Fitting a helical minibinder to a peptidase C39 domain-containing protein

This site on a peptidase C39 domain-containing protein from Rhodospirillaceae sets oily leucine and phenylalanine side chains among charged groups, most of them acidic. A binder has to cover the hydrocarbon while leaving the polar groups with partners or with access to water.

Target sequence: MIARSPDSTAPPPAETAGPSVNGCFLDRLLLIAADRGVAGDRDRLAEQFGITGDGFSLSTVLAVAEALELRARHARVRWEDLPAHTGHLPALLIFRDGATAILDALEDCGASAGPDGDSHRVLLRNEGPPDALTERHLALDATDLGLFWAGDVILPGDPAS

Starting binder, 84 residues: SRERLRRRFERFRFSLSQFSSPEELKEFIEDFIEFLEELGILSPEIEEGFERYRDGLEEYDEKIPNRLRNILKIFLNRAYERLQ

In silico complex, binder last:
């Protein structure tokens, strides 16, 4: 624990832990785990890890992922490096403000991508209110994702039976 | 007041498929920026991004560009989460 120079408050234990994550991450990790054949108990996990609001550390997110057998790790991934991680999708994106989304896949832009154009787009799971014609995925390019994403991702380990 | 915000959210969600002019879409974006700020999910980067879309709409007829529609849906989904 690094001692603080201020006169009255508890010192911070670590200052580089990444964004403070919104509690909705739990439901998203449950969906990712279900895609891999692992059933989780939402209420039990929420109670066990105290998931009752917002403001959770990356270490809490990873502990929940461990309880879901995801063998996950946190990485900061650049846009151009995302294709190297397709074997670990679906994964959890963590946005700068702590909101999350599920990255299901990359859409290949193929030979039509120019030298300066994107080679891919992200396909984010559409988790909007249920209605009859909701698209499954929302495709974003680097410019649009970059408005709110700085590269933080929770990558599950290799799929295993 | 939360009920007022939920009604406002529903109007945005419904309006997303109903634009008839670039002026309506520009007004939607301006109102949506204000709504996101009220919900506490607006940042300078997000605001600037939406403003660039708004300012580039002069050549659109009544159709939302697919890129803009997708990012609006992302932020509608985030607003939905905040209002739960």

All structures and binding effects here are computed rather than measured, and may be mistaken. Each mutant is made from and compared with the template, the best binder up to that point.

What happens when N70Q lengthens an amide side chain on binder helix 4?

Prediction: The mutant is predicted to bind far worse. Like the asparagine, the glutamine hydrogen-bonds to the backbone of target A139, so the contacts leave the drop unexplained.

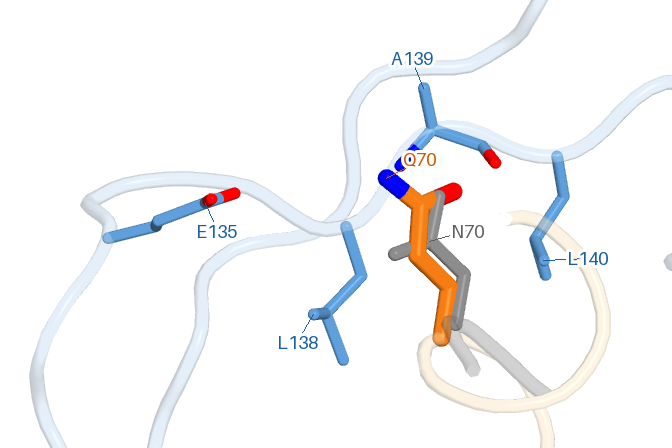
N70Q is shown with the old side chain in gray, the new one in orange, and target E135, L138, A139 and L140 in blue. These views use one predicted model apiece and draw its polar contacts as dashes; the text counts only contacts that most of the models share.

How does R52F, which trades a charge for an aromatic ring on helix 3, affect binding?

Prediction: Worse binding is expected. The arginine only grazes target L147, whereas the phenylalanine rests against it. The binder shifts, adding contacts from its Y53, R67 and I71 to target L147, D144 and L140, respectively, but separating its I74 from target F148. Added contacts need not mean a better fit.

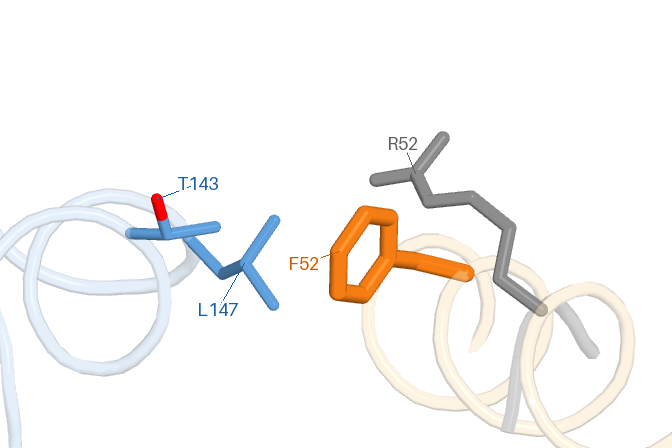
R52F is shown beside target T143 and L147.

What follows when E81W puts a bulky ring near the end of helix 4?

Prediction: This mutant is predicted to bind worse. The glutamate lies against target C24 and forms a salt bridge with target R28. Tryptophan exchanges these for a hydrogen bond to the backbone of target E127, and binder I74 loses touch with target L138. The new bond apparently does not repay the losses.

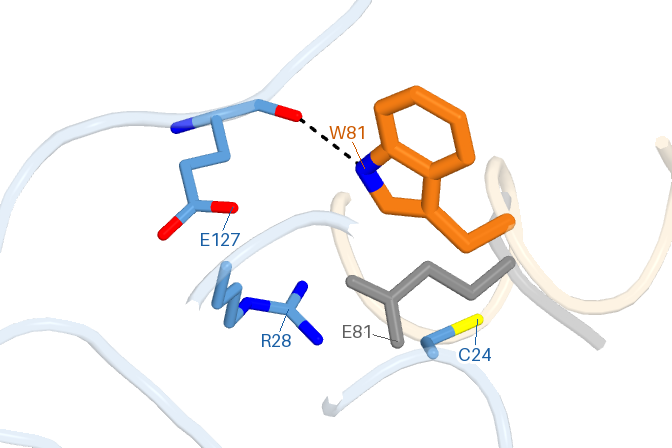
E81W is shown with target C24, R28 and E127.

What if the same position keeps its charge but is shortened, as in E81D?

Prediction: Modelled binding is far worse. Aspartate still meets target C24 and R28. Elsewhere, binder R82 gains a salt bridge to target D54, while binder N77 loses its hydrogen bond to target N126. Reaching the same partners with a shorter side chain may pull the helix out of position.

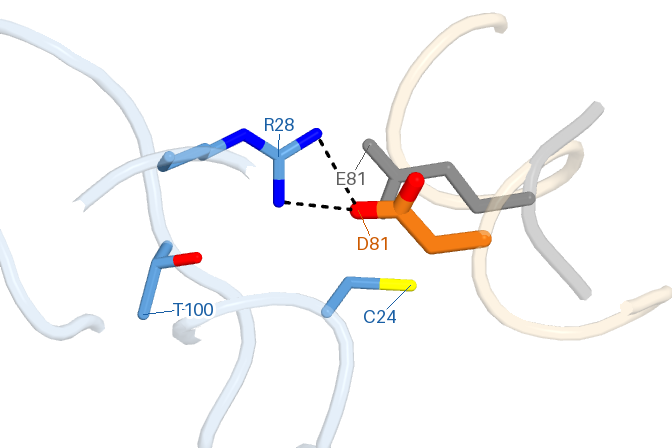
E81D is shown with target C24, R28 and T100.

How does the binder fare with I74D, an acid in the middle of helix 4?

Prediction: It is predicted to bind far worse. The isoleucine nestles against target L138, L140 and F148, whereas the aspartate mutant cannot be placed reliably on the target. A likely cause is the cost of stripping water from a charge in a nonpolar patch.

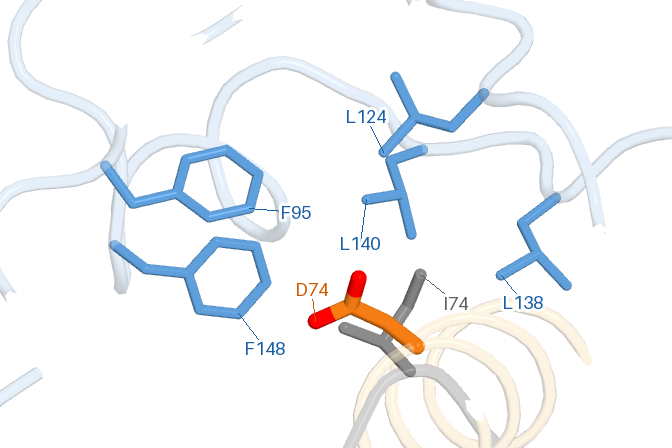
I74D is shown with target F95, L124, L138, L140 and F148.

What is the effect of removing the amide at position 70 with N70A?

Prediction: The mutant is expected to bind worse. Alanine touches target L138 but gives up the hydrogen bond to target A139. Binder R13 gains contacts with target P130 and D131, as does binder L16 with target L133. Along helix 4, however, K73 loses its salt bridge to target E135, I74 its packing with target L138, and N77 its bond to target N126. The amide may help hold this helix in register.

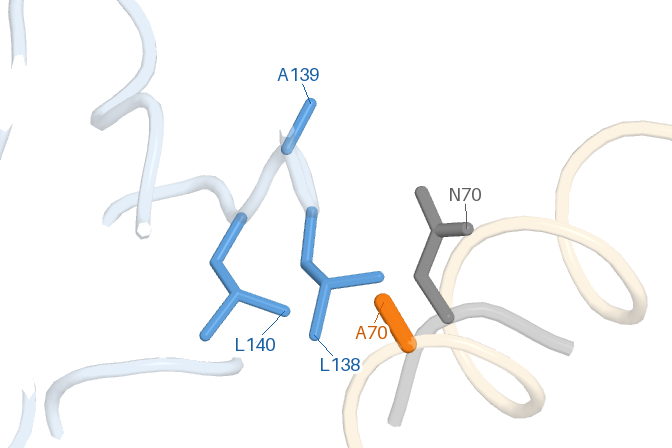
N70A is shown beside target L138, A139 and L140.

What does R52A do by trimming the arginine on helix 3 to a methyl group?

Prediction: Binding is predicted to be far worse. Only a glancing contact with target L147 disappears, too little to explain the effect. Since phenylalanine also does poorly here, the arginine's charge may matter, either near this acidic target or within the binder.

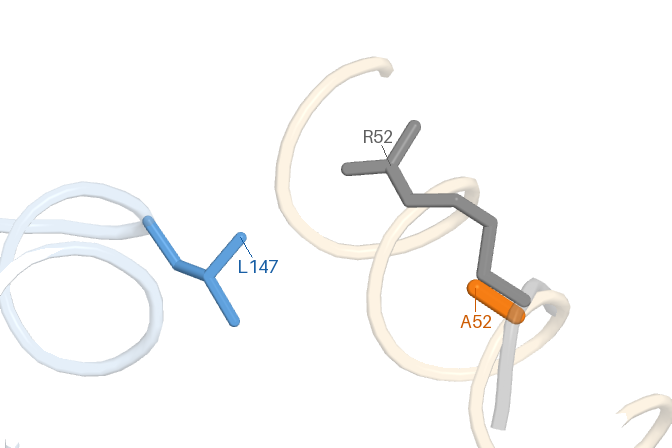
R52A is shown near target L147.

How does I74V, which removes one carbon from a nonpolar side chain on helix 4, compare?

Prediction: The mutant is predicted to bind better. Valine keeps the isoleucine's contacts with target L138, L140 and F148. Its smaller size may let the helix settle more comfortably on this patch. I74V is carried into the template.

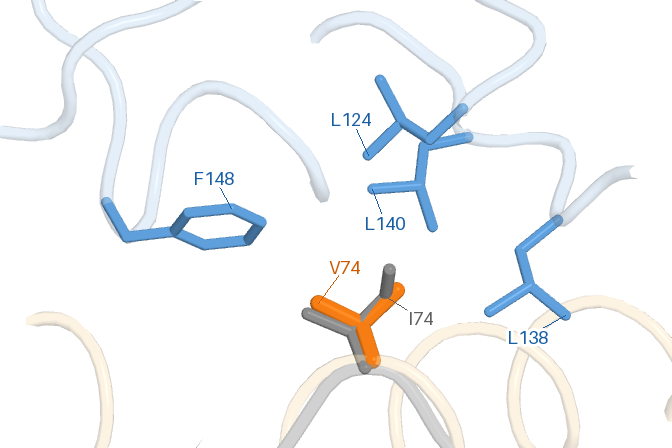
I74V is shown with target L124, L138, L140 and F148.

What happens when N70D turns the amide into an acid?

Prediction: Worse binding is predicted. Aspartate retains the hydrogen bond to the backbone of target A139 and adds contact with target L138, so no lost contact accounts for this. A negative charge may be unwelcome near target E135.

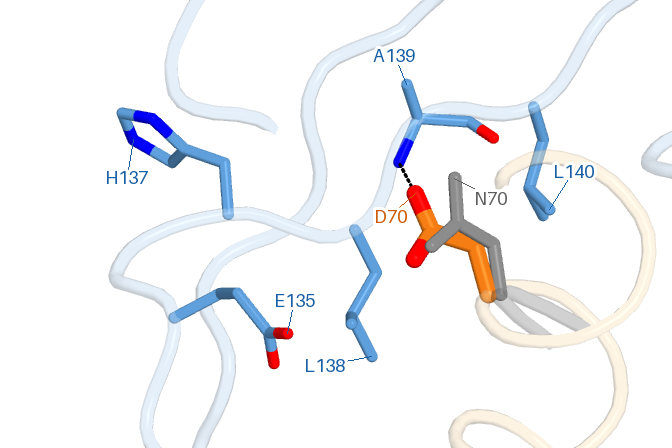
N70D is shown with target E135, H137, L138, A139 and L140.

What comes of shortening an acid on helix 3 with E45D?

Prediction: The mutant binds worse in the model. The glutamate just brushes target L147, while the aspartate forms a salt bridge with target R96. An ion pair at the rim may gain little, because water already satisfies its charges, but the cause of the decline is unclear.

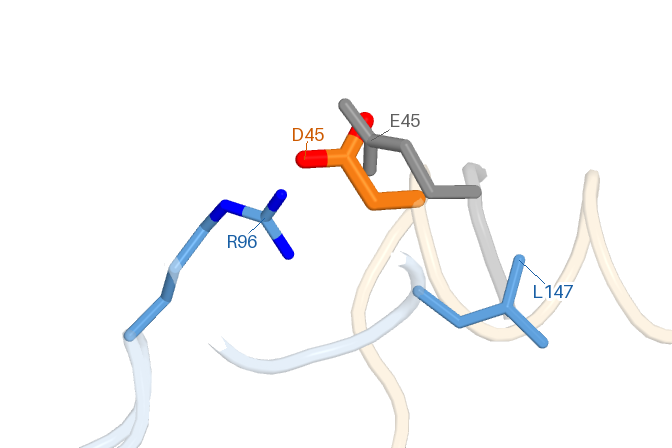
E45D is shown with target R96 and L147.

What does N70Q do now that the template carries V74?

Prediction: This time it is predicted to bind better. Glutamine keeps the bond to the backbone of target A139, hydrogen-bonds to target E135 and lies along target L138. Binder E45 also settles against target L147. The same mutation does far worse alongside I74, so the smaller valine, one helical turn away, may allow the longer amide to reach its partners. N70Q joins I74V in the template.

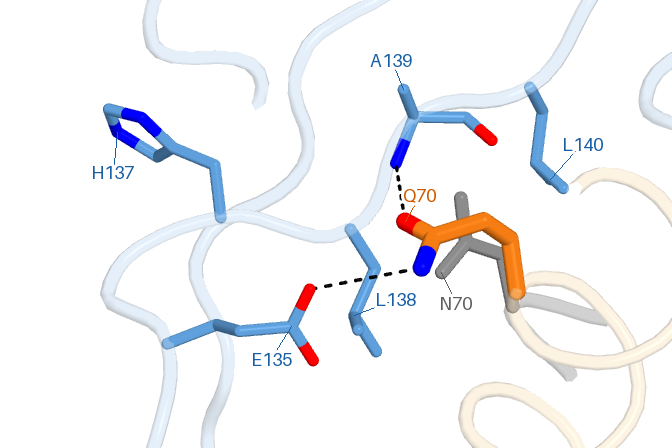
N70Q is shown with target E135, H137, L138, A139 and L140.

How does I46V, a trim of an isoleucine on helix 3, turn out?

Prediction: Computed binding is about the same. The isoleucine touches target L147 and F148, and the valine reaches only L147. Contact with F148 from this position seems dispensable. The template keeps I46.

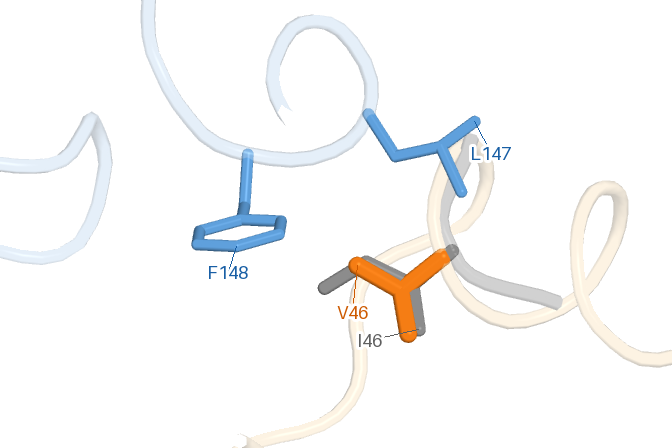
I46V is shown beside target L147 and F148.

What about S20N, a polar exchange in a binder loop?

Prediction: Little change in binding is expected. Neither side chain makes lasting contact with the target, which fits a neutral result. The mutation is not kept.

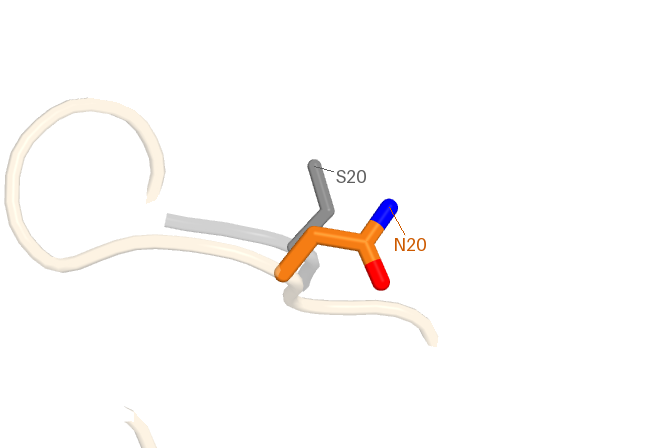
S20N is shown with no target residue near enough to draw.

What results when F32L replaces a ring on helix 2 with a branched chain?

Prediction: The mutant is predicted to bind far worse. Neither residue steadily touches the target, yet binder I71 gains contact with target F148 and binder E45 leaves target L147. The phenylalanine may brace the binder's own fold and so position the helices that meet the target.

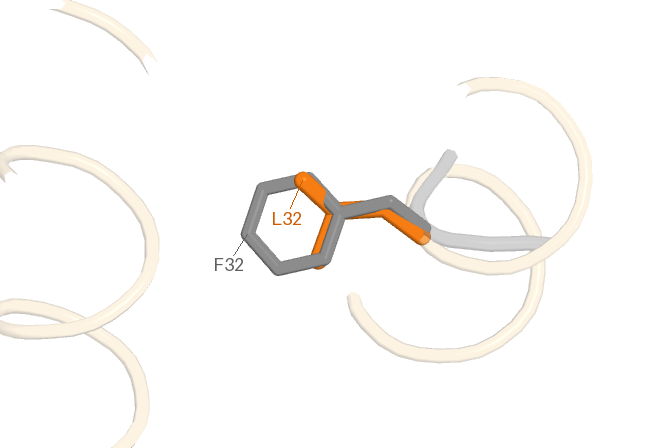
F32L is shown without target residues, as none lies close by.

How does binding respond when Y80F removes a hydroxyl on helix 4?

Prediction: It is predicted to be essentially unchanged. Either ring rests on target G128 and P129, suggesting that the hydroxyl adds little. Binder K73 gains packing against target E135, while binder E45 loses it with target L147. The template retains Y80.

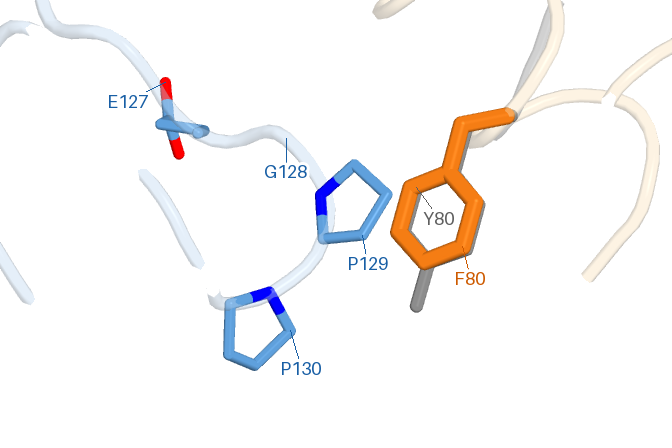
Y80F is shown with target E127, G128, P129 and P130.

What happens when V74F puts an aromatic ring in the middle of helix 4?

Prediction: Far worse binding is expected. The ring keeps contact with target L138 but leaves target L140 and F148 for F95, A101 and L124. The binder shifts, so that its F9 parts from target P129, its K73 replaces R13 in pairing with target D131, and its E45 moves from target L147 to R96. Binder R78 also approaches the like-charged target R28. The ring seems too large for the original arrangement.

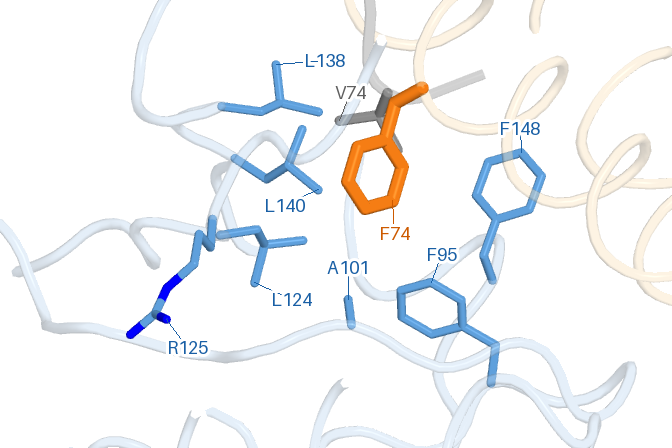
V74F is shown with target F95, A101, L124, L138, L140 and F148.

The best design overall is N70Q/I74V, which has a confidently modelled interface and is predicted to bind far better than the starting binder.

Final sequence: SRERLRRRFERFRFSLSQFSSPEELKEFIEDFIEFLEELGILSPEIEEGFERYRDGLEEYDEKIPNRLRQILKVFLNRAYERLQ

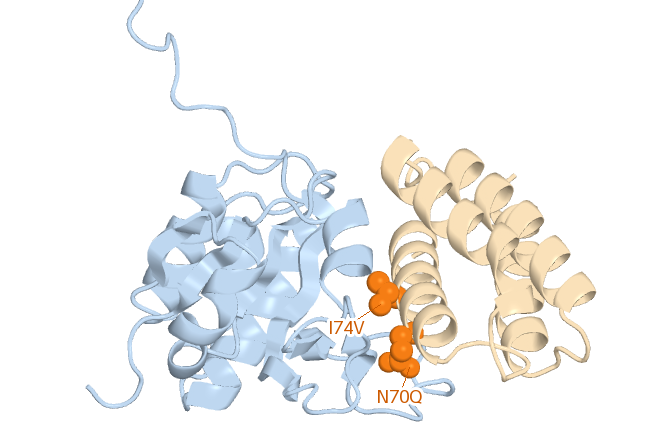
The whole final complex is shown with the target in pale blue, the binder in pale orange and the side chains of N70Q/I74V as orange spheres.

The predictions favor an interface carried by binder helix 4. Position 74 suits a compact nonpolar side chain, valine, against target L138, L140 and F148. With that valine present, position 70 suits a long neutral amide that links target E135 and the A139 backbone. Position 81 favors glutamate facing target R28, and position 80 accepts tyrosine or phenylalanine over target P129. Around these, binder R13, R67, K73 and R78 pair with the target's acids, although no mutant tests them directly.

The predictions also favor keeping binder F32, E45 and R52, despite their limited or absent contact with the target. They argue against an acid or a large ring at 74, alanine or aspartate at 70, and a shorter acid or a bulky ring at 81.